Scientist: A phenylalanine sits between a glycine and a proline in a loop of our target, a hemerythrin-like domain-containing protein from unclassified Elusimicrobiota. The binder is a nanobody, numbered sequentially rather than by an antibody scheme.

The target sequence, possibly a single domain, is MKPAIKDLMDDHQVILKMLRALNGMCLRLGEGKDVAAADLDAALDFIKTFADFCHHGKEEDILFPAMAEVGFPREGGPVAVMLMEHEQGRADVRSLSAALERARSGDSAALKDVSRSVMGYASLLSAHIGKEDNILYPMAMDAIPEARWKVLKNEFDLVESERMGPKRRAGYAALVDRLLLAYPAPELARPSGGMCH

The starting nanobody is QVQLVESGGGSVQPGESLRLSCQASGRDFFPPSMAWYRQAPGKQRELVARIGIGGKTEYGDSAWGRFTISRDNTRNTVYLQMTSLNVEDTAVYYCNGKIVDLNGDMREYDYWGRGTQVTVSS

Predicted complex (target, then binder):
Amino acid sequence: MKPAIKDLMDDHQVILKMLRALNGMCLRLGEGKDVAAADLDAALDFIKTFADFCHHGKEEDILFPAMAEVGFPREGGPVAVMLMEHEQGRADVRSLSAALERARSGDSAALKDVSRSVMGYASLLSAHIGKEDNILYPMAMDAIPEARWKVLKNEFDLVESERMGPKRRAGYAALVDRLLLAYPAPELARPSGGMCH
Amino acid sequence: QVQLVESGGGSVQPGESLRLSCQASGRDFFPPSMAWYRQAPGKQRELVARIGIGGKTEYGDSAWGRFTISRDNTRNTVYLQMTSLNVEDTAVYYCNGKIVDLNGDMREYDYWGRGTQVTVSS
């Protein structure tokens, strides 16, 4: 396994834990129980920063362009599908943000929209991660020349240092563990070749 | 949905050359690996050549040094340039593609063309 790909798959493990915590929050809301607004805000910050700004940044700015260089098409191929799903995820995050703001303003119907947006996002990202881990990343490792991978790893490290850093990353890992403890959810059946949710 | 269509087969004399092509057609698919196989009468199907999206190639023993596989990723077409043909090269040549279905979970499936006959005889 290439070190750059291991970095991305390690990010996926943290993201999958957050998705599980989000499902736990939705279960609690569906039971009519409280979910702390600060915890939903922290989860949203994780999604925007850890999952999107840093992790998808490595993919969109570095990995996907490197795949295009070796012949993956820019349109109509698997990279285009992943980019479309990244944009759909961003749309789900915007819907979640709007629903949380409405709930904060006293619109009790907004909680259904929070749950819908969380479930949509978690379902999208879980399937998306499975495609990347099991199909896209193996294709990239097969197509991109060995010599290129050292450069890609160095470029990932720059994104990591600029957009995350070790203190912030550790904080997000602790947040995910805390949220899983506070909002437990049943473990979903693991897809073939995928990770536990 | 996905169709692999071979062309370029025919009858030639020993020592001559032939170029096969295979076009993958359909929607919502991506072929990370394309290959040529062949089957002579009474023999098992064998790999002739395989090519990946990045251009990495693998050749079967029968093709080594004489055949060249290439691909055009924009047209989803793979070619087999065969040179120095001999009677032992007489076979049906099949296009094979490992196809990723871009809908759903992007699973990989094997697809096969109908084959094209290559006959080498005096």

Colleague: Every structure and outcome here is computed, and none has been confirmed by experiment. Each mutant is built on and compared with the best design so far, the reference.

Scientist: The binder's CDR1 Phe30 rests against target Phe72, Pro73, Pro78 and Met139, and its CDR2 Ile53 against Phe72. What's the verdict on p.Phe30Ile with p.Ile53Tyr?

Colleague: Unfavorable: predicted binding is far weaker, and no reliable complex emerges. Losing one ring or adding the other could be responsible.

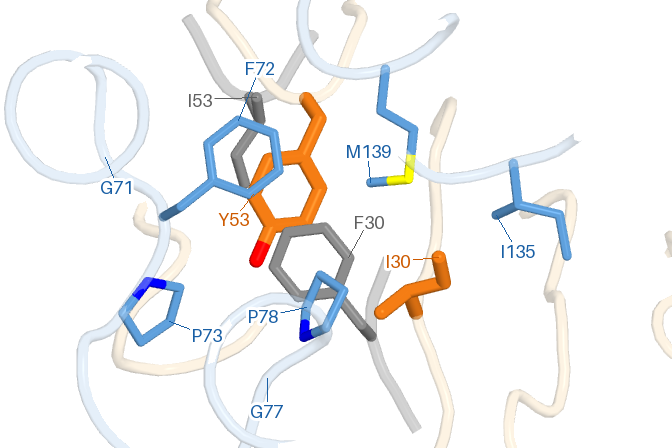
The p.Phe30Ile and p.Ile53Tyr swaps near target Phe72, Pro73, Pro78 and Met139, with old side chains gray, new ones orange and target residues blue. Only one of the repeated predictions is pictured each time, with dashes for its possible hydrogen bonds; the text follows the consensus of the predictions, so the two can differ.

Scientist: Binder Asn103, in CDR3, makes no consistent target contact. Is p.Asn103Gly tolerated?

Colleague: Yes, and predicted affinity even improves, so this becomes the reference. Gly103 makes no consistent contact either, and binder Val100 loses its packing against target Ile135. The contacts don't explain the gain, though glycine may ease a turn in the loop.

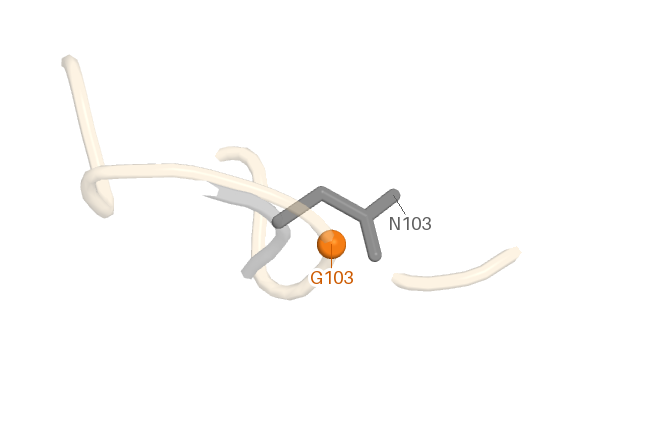
The p.Asn103Gly swap, with no target residue close enough to draw.

Scientist: Is p.Phe30Pro, replacing the binder ring that meets target Phe72, Pro73, Pro78 and Met139, a stronger binder than the reference?

Colleague: No, it is predicted to be far weaker, with no dependable placement. Proline probably can't span that hydrophobic patch, and it also constrains the backbone.

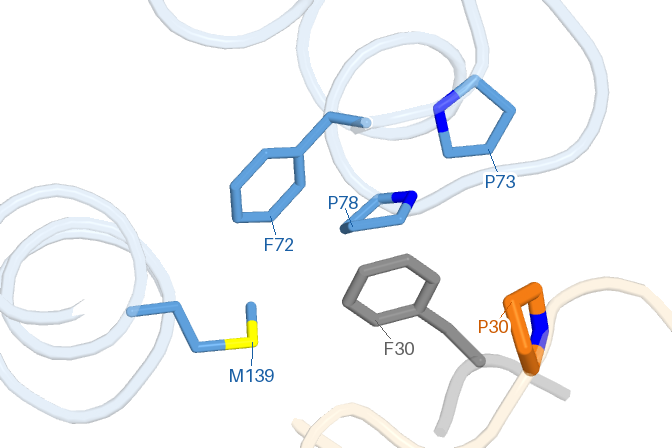
The p.Phe30Pro mutant laid onto the earlier design's pose, beside target Phe72, Pro73, Pro78 and Met139.

Scientist: How does p.Phe30Leu, putting an aliphatic side chain against that same patch, change binding?

Colleague: It sharply erodes predicted binding and leaves the docking uncertain. Hydrophobicity alone seems insufficient. A flat aromatic face probably suits the target's phenylalanine and proline rings better.

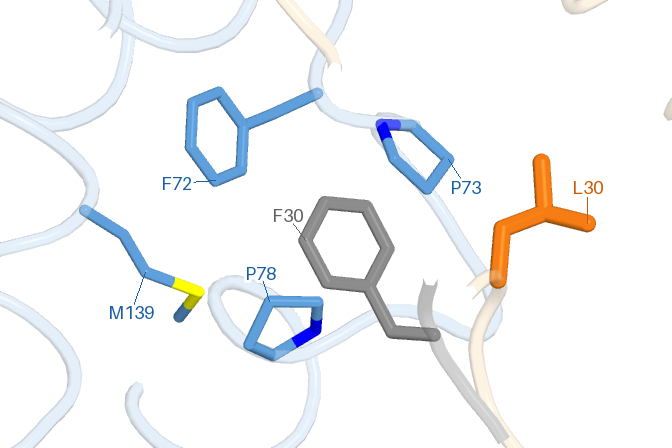
The p.Phe30Leu mutant laid onto the earlier design's pose, beside target Phe72, Pro73, Pro78 and Met139.

Scientist: The binder's neighboring Phe29 only grazes target Gly76. Can I order p.Phe29Ile without worrying about losing binding?

Colleague: Yes, binding is expected to hold about steady, and the reference stays. Ile29 has no lasting target contact, so the ring here apparently contributes little.

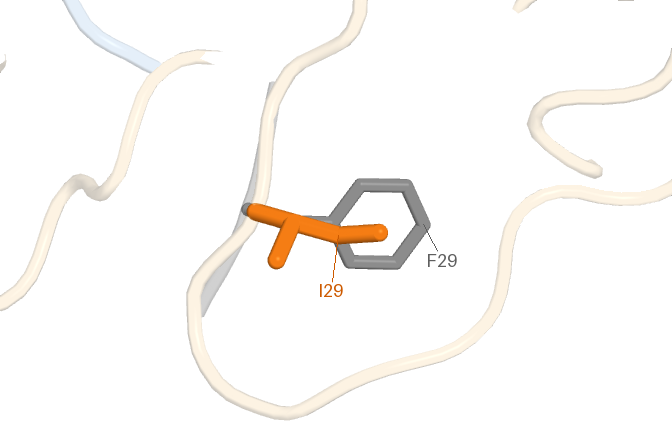
The p.Phe29Ile swap, with no target residue near enough to show.

Scientist: Binder Val100, in CDR3, now just brushes target Ile135 and Met139. Is p.Val100Tyr worth pursuing?

Colleague: No, it is predicted to bind far worse and finds no convincing position. There may be too little room for a large ring beside those helical residues.

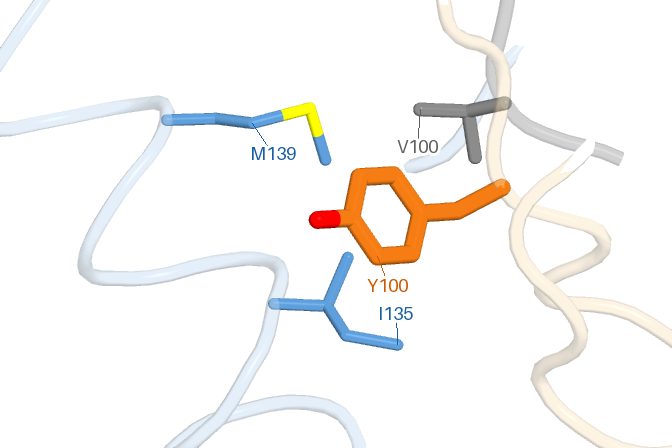
The p.Val100Tyr swap beside target Ile135 and Met139.

Scientist: Binder Leu102, also in CDR3, lies against target Gly77, Pro78 and Val81, where the loop meets a helix. What's the verdict on p.Leu102Met?

Colleague: Unfavorable: computed binding is much weaker, with no trustworthy complex. Methionine is also hydrophobic, but its slender, flexible chain may cover this surface less well than a broader, more rigid group.

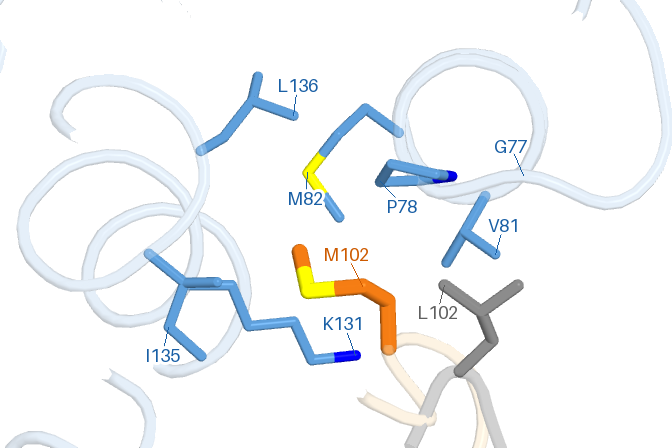
The p.Leu102Met swap, with target residues including Gly77, Pro78 and Val81.

Scientist: In the binder's CDR1, Pro32 touches target Met139, which Phe30 also contacts along with Phe72, Pro73 and Pro78. Is p.Phe30Ile with p.Pro32Leu tolerated?

Colleague: No, predicted affinity falls steeply and the binding mode is unresolved. Losing Phe30 could account for that, so it says little about Leu32.

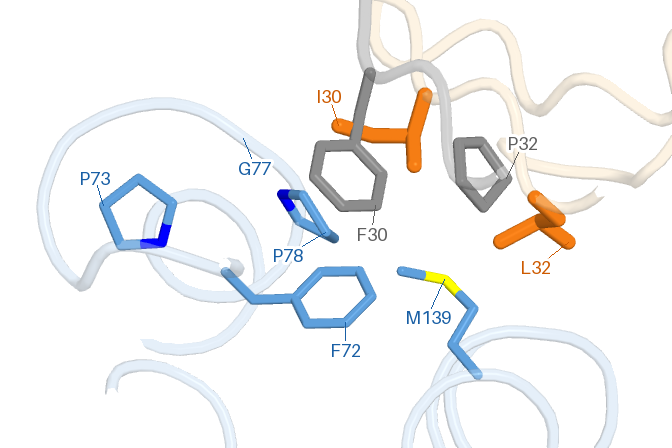
The p.Phe30Ile and p.Pro32Leu swaps near target Phe72, Pro73, Pro78 and Met139.

Scientist: Binder Lys56, in CDR2, skims target Asp142, while Phe30 covers the Phe72 patch. Is p.Phe30Leu with p.Lys56Ser stronger than the reference?

Colleague: No, it is far weaker in the prediction, without a credible fit. The p.Phe30Leu swap does that alone, so all we learn of Ser56 is that it offers no rescue.

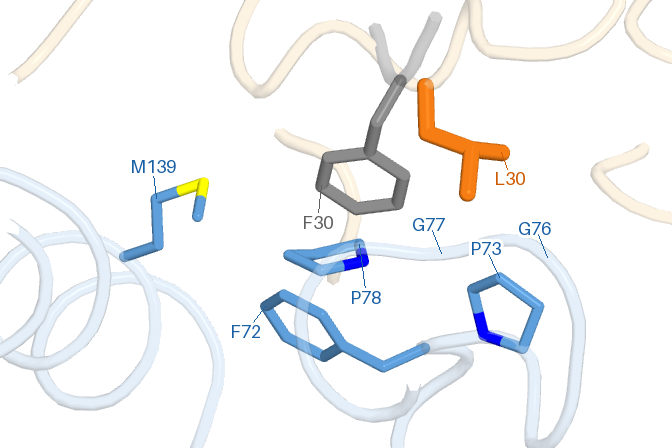
The p.Phe30Leu swap, with the mutant laid onto the earlier design's pose, near target Phe72, Pro73, Pro78 and Met139.

Scientist: Binder Gly54, in CDR2, lightly touches target Val70 and Ala143. How does p.Gly54Val change binding?

Colleague: It erodes predicted binding, even though Val54 now packs against both residues. Added contact isn't always a gain: a side chain here may crowd the interface or strain a backbone shape that suits glycine.

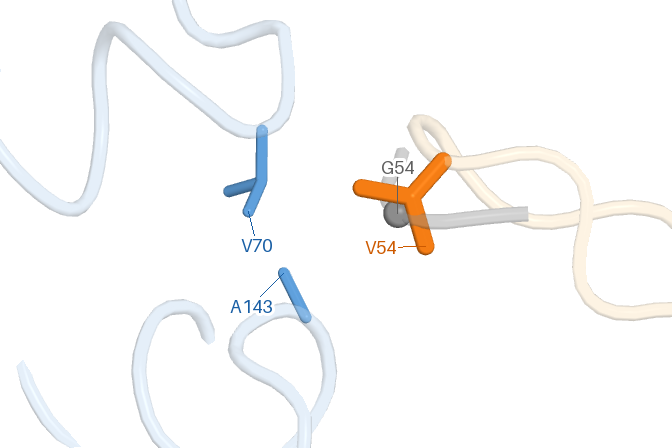
The p.Gly54Val swap beside target Val70 and Ala143.

Scientist: Can I safely order p.Phe30Leu with p.Leu102Tyr? That changes the binder's contacts with both the target's Phe72 patch and its Gly77, Pro78 and Val81.

Colleague: No, binding is expected to drop heavily, and no clear arrangement forms. Since p.Phe30Leu is so damaging alone, Tyr102 can't be judged from this mutant.

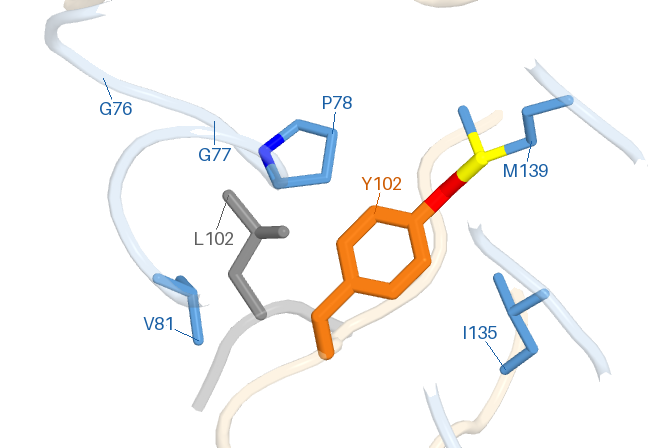
The p.Leu102Tyr swap, with target residues including Gly76, Gly77, Pro78 and Val81.

Scientist: Binder Pro32 leans on target Met139, and Arg107, in CDR3, has no regular target contact. Is p.Pro32His with p.Arg107Glu worth pursuing?

Colleague: Yes, it is predicted to bind better, and both swaps enter the reference. His32 keeps the Met139 contact and adds a hydrogen bond to target Asp142, while Glu107 just grazes target Ile135. Binder Val100 also gains packing against Met139, and binder Met106 against target Leu136. Histidine plausibly suits a spot where a nonpolar side chain adjoins a carboxylate, but neither swap can take sole credit.

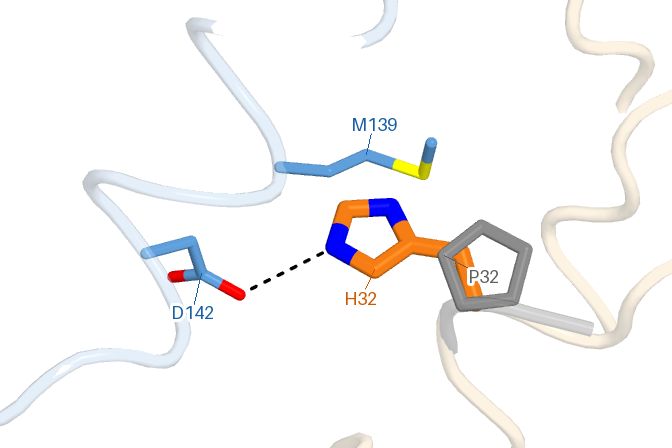
The p.Pro32His swap beside target Met139 and Asp142.

Scientist: Binder Met106, in CDR3, nestles among target Pro78, Met82, Lys131, Ile135 and Leu136. What's the verdict on p.Met106Glu?

Colleague: Unfavorable: modelled binding is far weaker, and the nanobody has no well-defined placement. Despite the nearby lysine, these surroundings are mostly nonpolar, so burying a carboxylate there is probably costly.

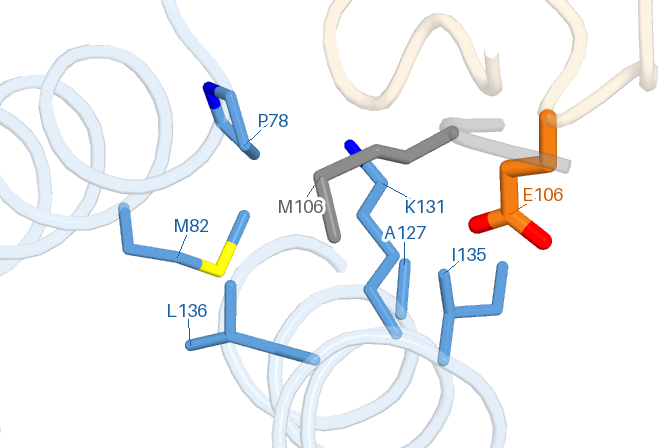
The p.Met106Glu swap among target Pro78, Met82, Lys131, Ile135 and Leu136.

Scientist: Binder Ile53 now sits against target Gly71 and Phe72. Is p.Ile53Val tolerated?

Colleague: Yes, with predicted affinity essentially unchanged, so the reference keeps isoleucine. Val53 reaches the same residues, suggesting that the extra carbon matters little.

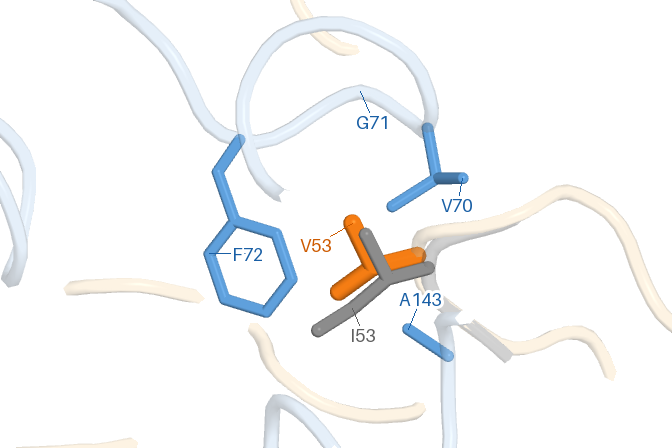
The p.Ile53Val swap near target Val70, Gly71, Phe72 and Ala143.

Scientist: Is p.Ile53Val with p.Leu102Tyr stronger than the reference? The binder's isoleucine meets target Gly71 and Phe72, and its leucine meets Gly77, Pro78 and Val81.

Colleague: Yes, it is predicted to be stronger, and both swaps carry forward. Val53 keeps its partners. Tyr102 retains the leucine's contacts, extends to target Gly76 and hydrogen-bonds to its backbone, while binder Met106 loses touch with target Leu136.

Because p.Ile53Val alone is neutral, tyrosine probably supplies the gain. Glycines leave the target's backbone accessible, which would suit a flat ring with a polar tip. The earlier Tyr102 mutant likely suffers from lacking Phe30.

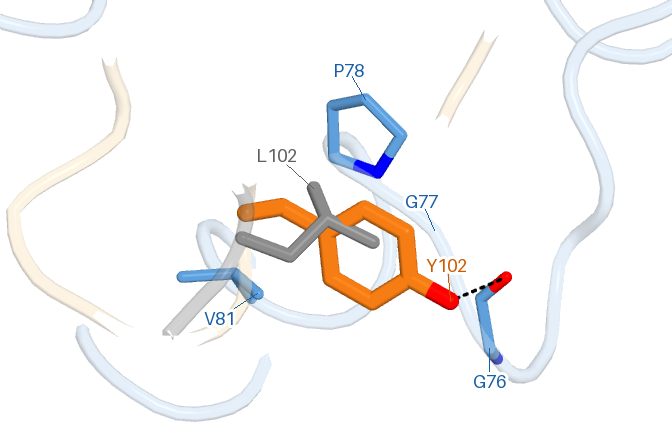
The p.Leu102Tyr swap beside target Gly76, Gly77, Pro78 and Val81.

Scientist: Binder His32 contacts target Met139 and hydrogen-bonds to Asp142, while binder Gly54 brushes target Val70 and Ala143. How does p.His32Asn with p.Gly54Asp change binding?

Colleague: It weakens predicted binding, so the reference stands. Asn32 still touches Met139 but lacks the hydrogen bond, Asp54 presses against Ala143, and binder Phe30 loses contact with target Pro73. Either the missing bond or a side chain at position 54 could be the cause.

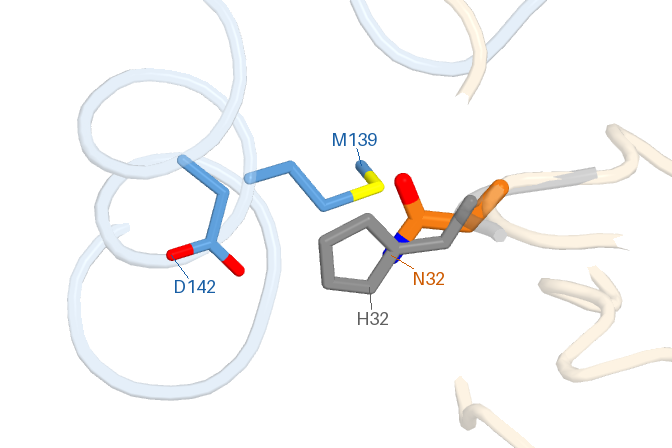
The p.His32Asn swap beside target Met139 and Asp142.

Scientist: Which design is best overall?

Colleague: The one carrying p.Pro32His, p.Ile53Val, p.Leu102Tyr, p.Asn103Gly and p.Arg107Glu. It is predicted to bind far better than the starting nanobody, with a confidently modelled interface.

Its sequence is QVQLVESGGGSVQPGESLRLSCQASGRDFFPHSMAWYRQAPGKQRELVARIGVGGKTEYGDSAWGRFTISRDNTRNTVYLQMTSLNVEDTAVYYCNGKIVDYGGDMEEYDYWGRGTQVTVSS

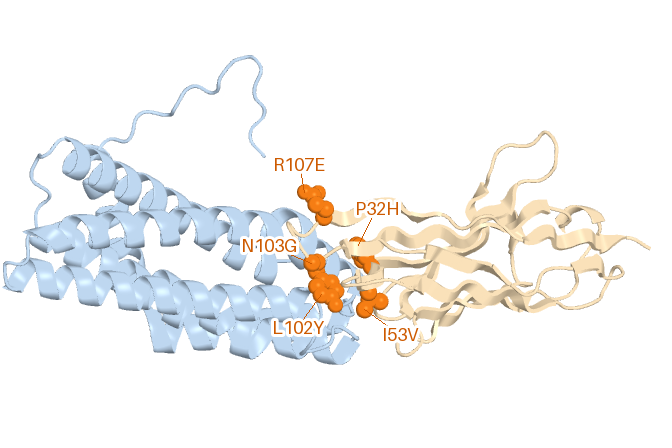
The whole final complex, with the target pale blue, the binder pale orange and side chains that differ from the start as orange spheres.

Scientist: So what does this target want from a binder?

Colleague: The predictions favor a hydrophobic core with well-placed hydrogen bonds alongside it. Binder position 30 wants phenylalanine against target Phe72, Pro73, Pro78 and Met139. Position 106 suits methionine, nonpolar enough for target Pro78, Val81, Met82 and Ile135. Compact branched side chains fit at 53, against target Gly71 and Phe72, and at 100, against Ile135 and Met139.

For packing combined with a hydrogen bond, they favor tyrosine at 102, reaching the target's Gly76 backbone, and probably histidine at 32, reaching Asp142, though that swap arrives together with Glu107. Glycine is preferred at binder positions 54 and 103.

They argue against losing the ring at 30, adding bulk at 54 or 100, using methionine at 102, or placing a negative charge at 106.